Target, a DUF1320 domain-containing protein: MFITKEDYIQIGEDALKIMQQNSEENRKRAERRALSRIAAALGGRYDAKAAFAMENEERDAELVGCAVDIALYHMSASLPGRMGNDIRKEKYEKAIEYLKDIQNGRATPNVPTITGPSGEEDYHNPVRYGSATKNDYIW

Starting design, an 83-residue minibinder: SHQYLLDGLLELVRRFKANPKKMTPKEIREIRDKLVEMFEAVLEFLDIKDDPSRRKKAERLKKKIKKLSYEISKLLKPVEGRN

Predicted structure:
Amino acid sequence: MFITKEDYIQIGEDALKIMQQNSEENRKRAERRALSRIAAALGGRYDAKAAFAMENEERDAELVGCAVDIALYHMSASLPGRMGNDIRKEKYEKAIEYLKDIQNGRATPNVPTITGPSGEEDYHNPVRYGSATKNDYIW
Amino acid sequence: SHQYLLDGLLELVRRFKANPKKMTPKEIREIRDKLVEMFEAVLEFLDIKDDPSRRKKAERLKKKIKKLSYEISKLLKPVEGRN
């Protein structure tokens, strides 16, 4: 899973309180909604599947922060006792602003593009051309 | 209610975050992994605590939470005693 319990523990008391007030189903739904929103912002330019498959420190830290803040906002918005909702709303709005910057090209996440350039370079040195010695590089 | 289990977790998280520079990387990883395990157990317990068909599992989770709480506290105490 792209979002981990460690990510929520890092935020601390506010996150843990919000999560315990939500069922497992609601927490999972909020997380899926957050990832869908990020995938939409990545569009066709970036490889969202590759981004969400990254683990631990390989993940783009800004996308992780966005995912967590969006998920927590949805969890908190459905609850009575909205203490801290202003903070969650502010963090949600900042996350959405960053995602808009990705869509508009004003921000560049550390995520592979769909049309990475390396593929064409590989085909200039075909596999059949490689010998067992010097030319092991095959197209 | 069983809110005191969450309150216990929140206290341990506060202790963990108050002393980041006093811990080695190995200590950080060990305490963090146990906190994650405890948090998962607390959330699962709260989801099932009122389901009579899962009462046995709920009791196992409560025991696990208490054991993890003790283990985490035991790991934090020497850290908190450092300068």

The site lay on a mostly helical stretch of the target, from Lys5 to Arg27, where nonpolar Ile9, Leu16 and Met19 sat among charged and polar neighbours. Two binder helices faced it: the first presented Leu6, Leu9, Leu10, Val13 and Lys17, and the second Arg32, Val36, Phe39, Glu40, Leu43, Leu46 and Asp47. All structures and binding outcomes here were predictions, with no experimental measurements behind them. Each mutant was built on and compared with the baseline, the best design up to that point.

## Mutant 1: position 13

Binding was evaluated for Val13 to Tyr, which hurt predicted affinity severely. Valine, on the first helix, had rested against target Ile9, whereas the mutant could not be placed reliably on the target. A phenol ring was probably too large for a space that suited a small branched side chain. Valine was retained.

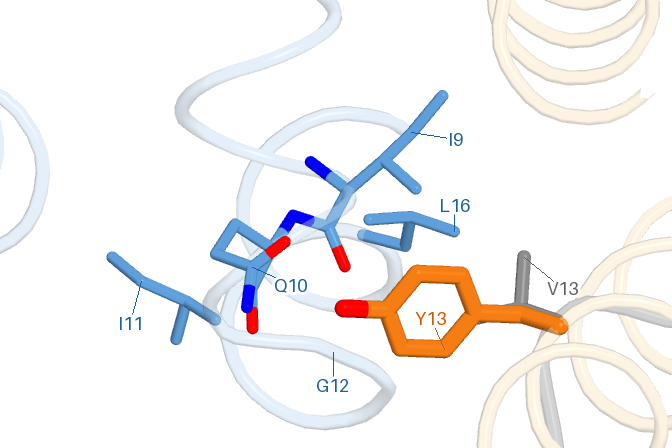
Val13 to Tyr near target Ile9, Gly12 and Leu16, with the old side chain gray, the new one orange and target residues blue. These views use one predicted model apiece and draw its polar contacts as dashes; the discussion ignores those that don't recur across predictions.

## Mutant 2: position 43

Leu43 to Tyr was expected to leave the binder holding the target far less tightly. From the second helix, leucine had touched target Lys5, Met19, Gln20 and Arg27. No dependable complex emerged with tyrosine, suggesting that this surrounded position had little room for a longer, polar-tipped ring. The baseline stood.

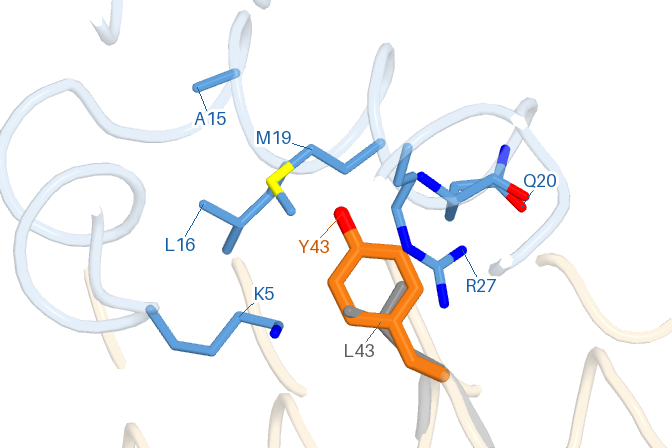
Leu43 to Tyr among target Lys5, Met19, Gln20 and Arg27.

## Mutant 3: positions 9 and 10

Leu9 to Tyr with Leu10 to Asp seemed to hurt modelled binding. Both leucines had covered target Leu16, and Leu10 also met target Glu13 and Lys17. The mutant's placement was uncertain. Aspartate may have put an unwelcome charge beside Leu16 and Glu13, but the tyrosine's bulk could also have been responsible. Neither was kept.

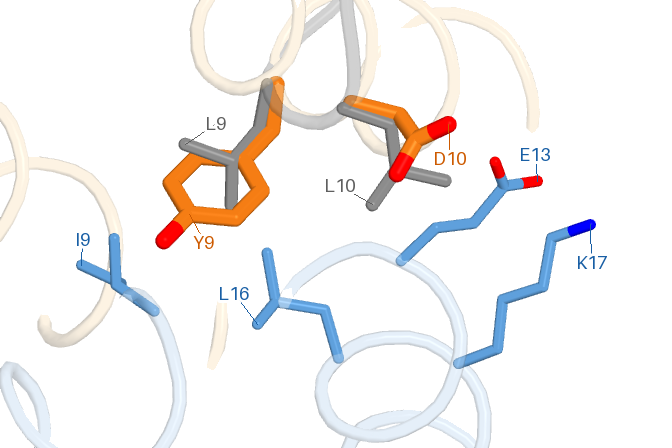
Leu9 to Tyr and Leu10 to Asp beside target Glu13, Leu16 and Lys17.

## Mutant 4: positions 17 and 32

The mutant combining Lys17 to Arg and Arg32 to Lys was predicted to bind about as well as the baseline. Binder residue 17 still hydrogen-bonded to the backbone of target Gln10, and residue 32 kept its salt bridge to target Glu6, though not its packing there. Preserving both positive charges apparently preserved the main interactions. The baseline was unchanged.

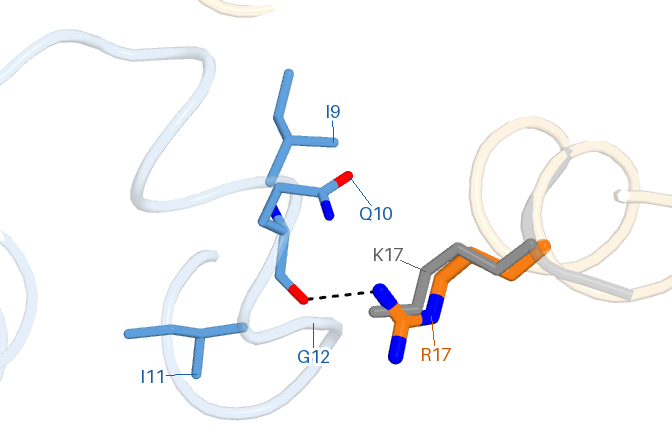
Lys17 to Arg beside target Ile9, Gln10, Ile11 and Gly12.

## Mutant 5: positions 40 and 46

With Glu40 to Trp and Leu46 to Asn, affinity in silico declined sharply. Glu40 had lain against target Lys5 and Leu46 against target Gln20, and no reliable arrangement replaced these contacts. Losing an acid near the lysine, adding a bulky indole or removing nonpolar surface at position 46 could each have contributed. Both substitutions were dropped.

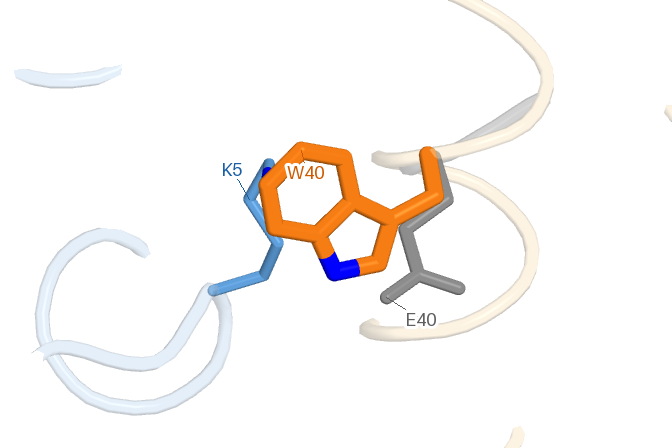
Glu40 to Trp next to target Lys5.

## Mutant 6: position 10

Leu10 to Met greatly weakened computed binding. Leucine had fitted against target Glu13, Leu16 and Lys17, while methionine left the binding mode unresolved. Since both are hydrophobic, the branched shape of leucine probably mattered in its own right. Leucine stayed.

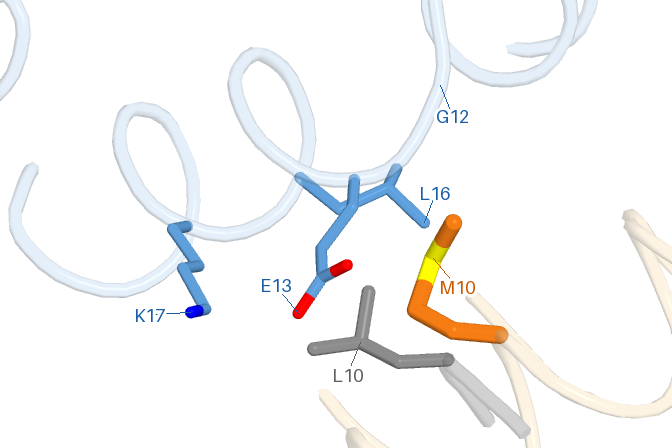
Leu10 to Met near target Glu13, Leu16 and Lys17.

## Mutant 7: positions 17 and 46

Lys17 to Arg with Leu46 to Phe was predicted to make binding much tighter. Arg17 kept the hydrogen bond to the backbone of target Gln10, added one to that of Ile11 and lay against Gly12. Phe46 met target Gln20, as leucine had, while binder Val36 lost contact with target Ile9.

A guanidinium group can engage neighbouring carbonyls, and an aromatic ring offers glutamine a broad face. Arg17 had brought no net gain in mutant 4, which hinted at a role for Phe46, but neither substitution was tested alone. Both entered the new baseline.

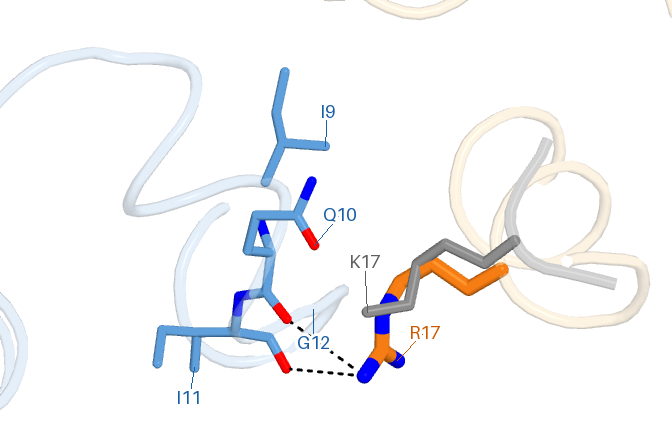
Lys17 to Arg alongside target Gln10, Ile11 and Gly12.

## Mutant 8: positions 14 and 17

Arg14 to Leu with Arg17 to Gly appeared to damage predicted binding badly. Arg14 had leaned on target Glu13, and Arg17 had bonded to the target backbone at Gln10 and Ile11. The mutant gave no trustworthy complex. Glycine cannot supply those side-chain bonds and tends to destabilize helices, although losing the positive charge near Glu13 may also have counted. Both arginines remained.

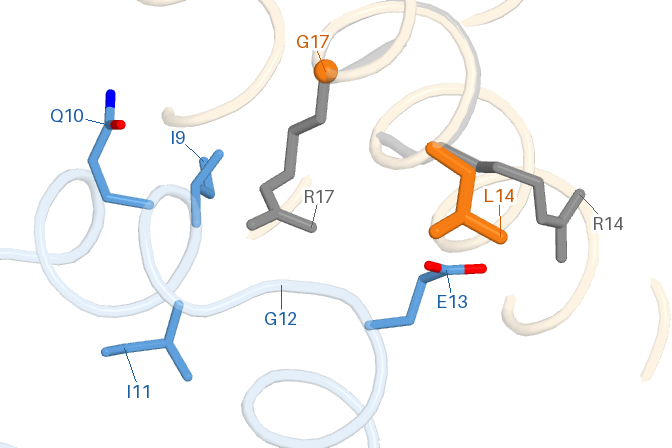
Arg14 to Leu and Arg17 to Gly along target Ile9 through Glu13.

## Mutant 9: positions 17 and 47

The mutant carrying Arg17 to Phe and Asp47 to Ser was expected to bind less avidly than the baseline. Phe17 traded the backbone hydrogen bonds for packing against target Ile9 and Gln10, and binder Val36 regained Ile9. Ser47 lost the salt bridge to target Arg27 and found no lasting partner. The added packing apparently did not repay the polar losses, and the pair was set aside.

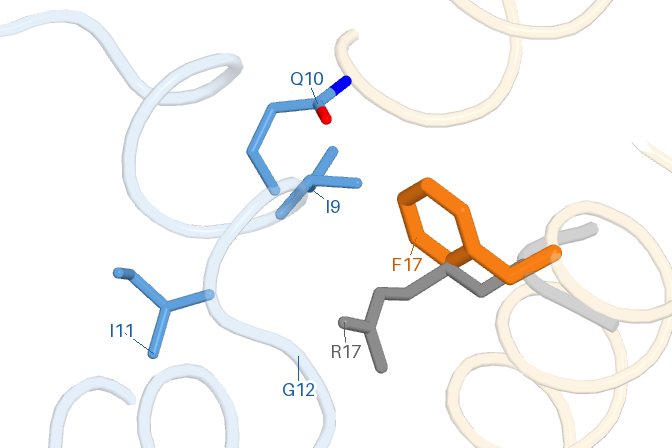
Arg17 to Phe near target Ile9 and Gln10.

## Mutant 10: positions 29 and 33

Computed affinity declined for Arg29 to Ile with Asp33 to Phe. Neither position on the second helix touched the target consistently, before or after, so the contacts did not explain the result. The baseline held.

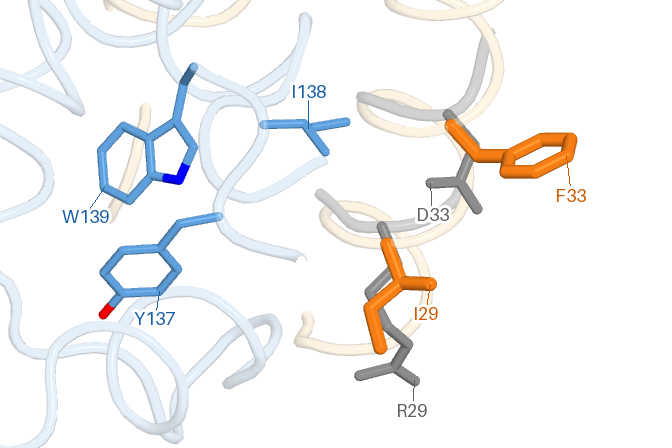
Arg29 to Ile and Asp33 to Phe with target Tyr137, Ile138 and Trp139.

## Mutant 11: positions 39 and 47

Binding was evaluated for Phe39 to Tyr with Asp47 to Tyr, which together lowered predicted affinity steeply. Phe39 had sat among target Lys5, Ile9, Leu16 and Met19, and Asp47 had paired with target Arg27. The new complex was too uncertain to interpret. A hydroxyl in a largely nonpolar patch and a missing salt bridge were both plausible costs. Neither substitution was adopted.

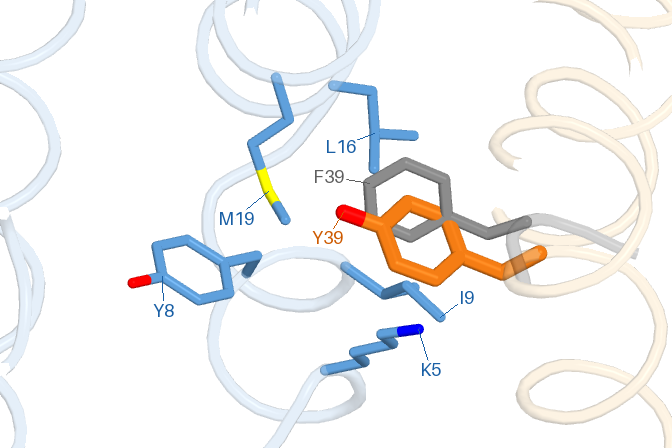
Phe39 to Tyr among target Lys5, Tyr8, Ile9, Leu16 and Met19.

## Mutant 12: position 46

Phe46 to Met left the binder far less tightly bound in the prediction. The ring had rested on target Gln20, which methionine only grazed. Together with mutant 7, this suggested that a flat aromatic face suited the position better than an aliphatic chain. Phenylalanine was kept.

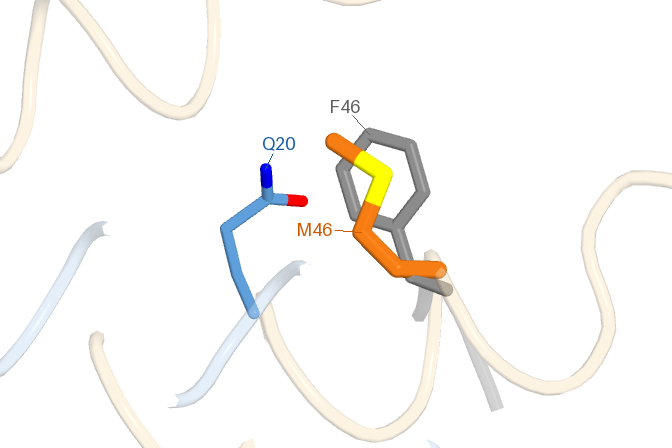
Phe46 to Met beside target Gln20.

## Mutant 13: position 47

Asp47 to Phe seemed to hurt modelled binding greatly. Aspartate had formed a salt bridge with target Arg27, despite the like charge of target Glu24 nearby. Phenylalanine instead contacted target Gln20 and Gln21, and the binder sat differently. The salt bridge may therefore have helped set the binder's orientation. Aspartate was retained.

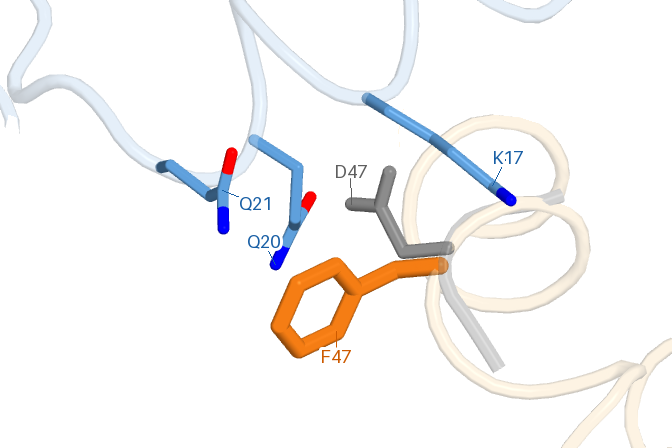
Asp47 to Phe with target Lys17, Gln20 and Gln21.

## Mutant 14: position 32

The Arg32 to Met mutant was predicted to bind more avidly than the baseline. Arginine had engaged only target Glu6, through packing and a salt bridge, whereas methionine spread across Glu6, Ile9 and Gln10. Binder Arg29 took over the salt bridge, and binder Leu35 reached target Ile9. The gain plausibly came from covering more nonpolar surface while Glu6 still had a charged partner. This mutant became the baseline.

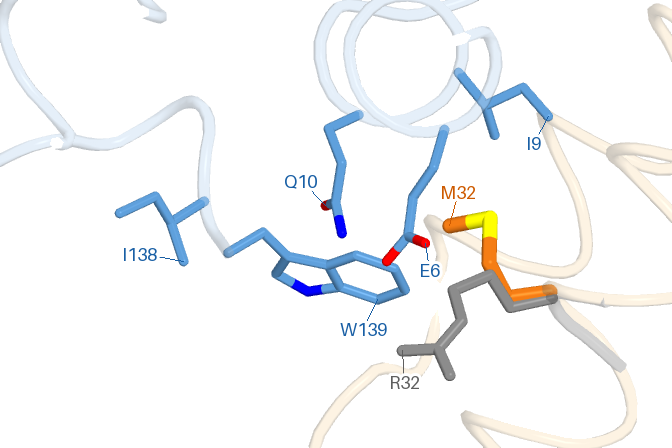
Arg32 to Met near target Glu6, Ile9 and Gln10.

## Mutant 15: position 16

In silico, the affinity of the Phe16 to Met mutant fell far below the baseline. Binder Phe16 had made no persistent target contact, yet its replacement left no well-defined complex. The contacts offered no explanation, though the ring may have supported the binder's own fold. The substitution was discarded.

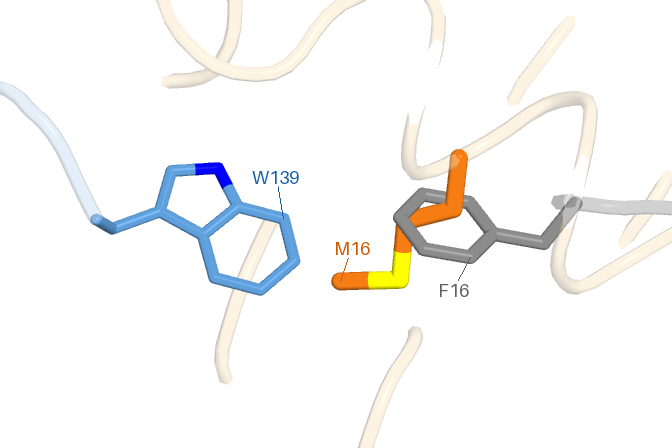
Phe16 to Met with target Trp139.

## Mutant 16: positions 14 and 35

Arg14 to Asn with Leu35 to Met neither helped nor hurt predicted binding appreciably. Asn14 kept little of arginine's contact with target Glu13, while Met35 stayed against target Ile9. Binder Leu6 gained contact with target Lys17, and binder Asp47 bonded to the backbone of target Glu24. Conversely, binder Val13 and Arg17 left target Gly12, and Arg17 lost its bond to target Ile11. These shifts may have cancelled out, and the baseline stood.

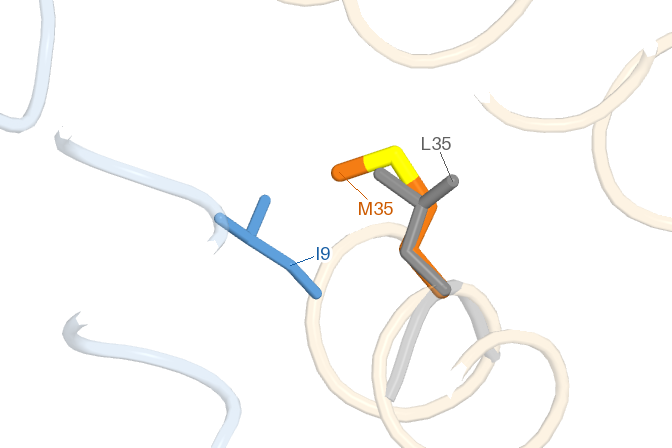
Leu35 to Met next to target Ile9.

## Mutant 17: position 39

Phe39 to Ile was expected to loosen binding. Isoleucine still touched target Lys5 and Leu16 but no longer reached Ile9 or Met19. Although binder Val13 gained contact with Leu16, the smaller side chain probably left the patch underfilled. It was not carried forward.

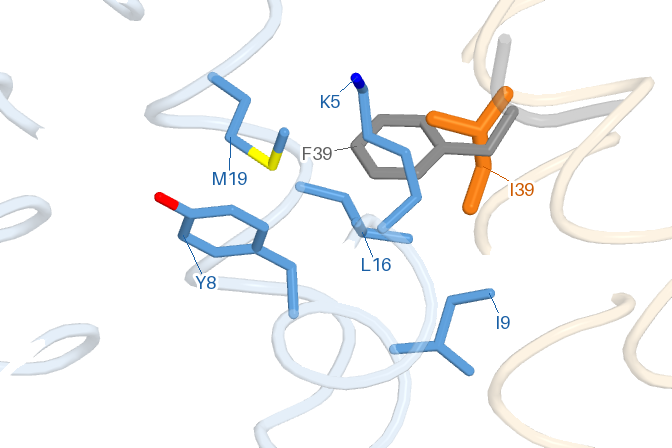
Phe39 to Ile among target Lys5, Ile9, Leu16 and Met19.

## The resulting design

Mutant 14 was the best design overall, with predicted binding far better than that of the starting design. It carried Lys17 to Arg, Arg32 to Met and Leu46 to Phe, and its interface was modelled with confidence.

Final sequence: SHQYLLDGLLELVRRFRANPKKMTPKEIREIMDKLVEMFEAVLEFFDIKDDPSRRKKAERLKKKIKKLSYEISKLLKPVEGRN

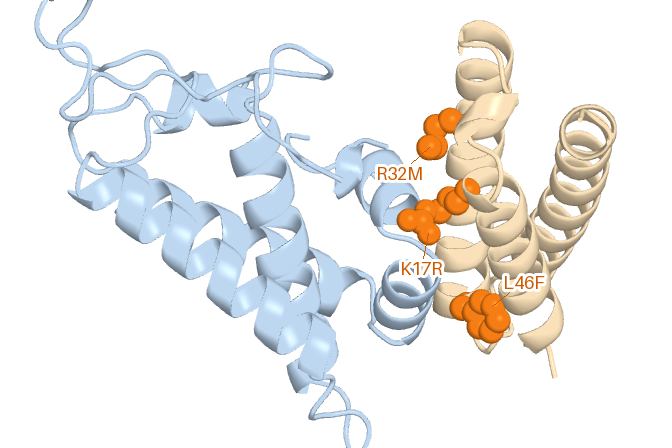
The final complex, with the target pale blue, the binder pale orange and side chains that differ from the start as orange spheres.

The predictions favored a closely fitted nonpolar centre over target Ile9, Leu16 and Met19: leucine at binder positions 10 and 43, compact valine at 13 and phenylalanine at 39, extended by methionine at 32. Phenylalanine was preferred at 46, against target Gln20. Around this centre, the best design used Asp47 to pair with target Arg27, Arg29 to pair with target Glu6, and Arg17 to donate hydrogen bonds to the target backbone, although positions 17 and 29 were only varied alongside others.

The predictions argued against tyrosine at 13 or 43, a smaller side chain at 39, and an aromatic ring in place of the acid at 47. Nor did they favor methionine as a general hydrophobic replacement: it helped at 32, where it widened the contact, but was costly in place of binder Leu10, Phe16 or Phe46.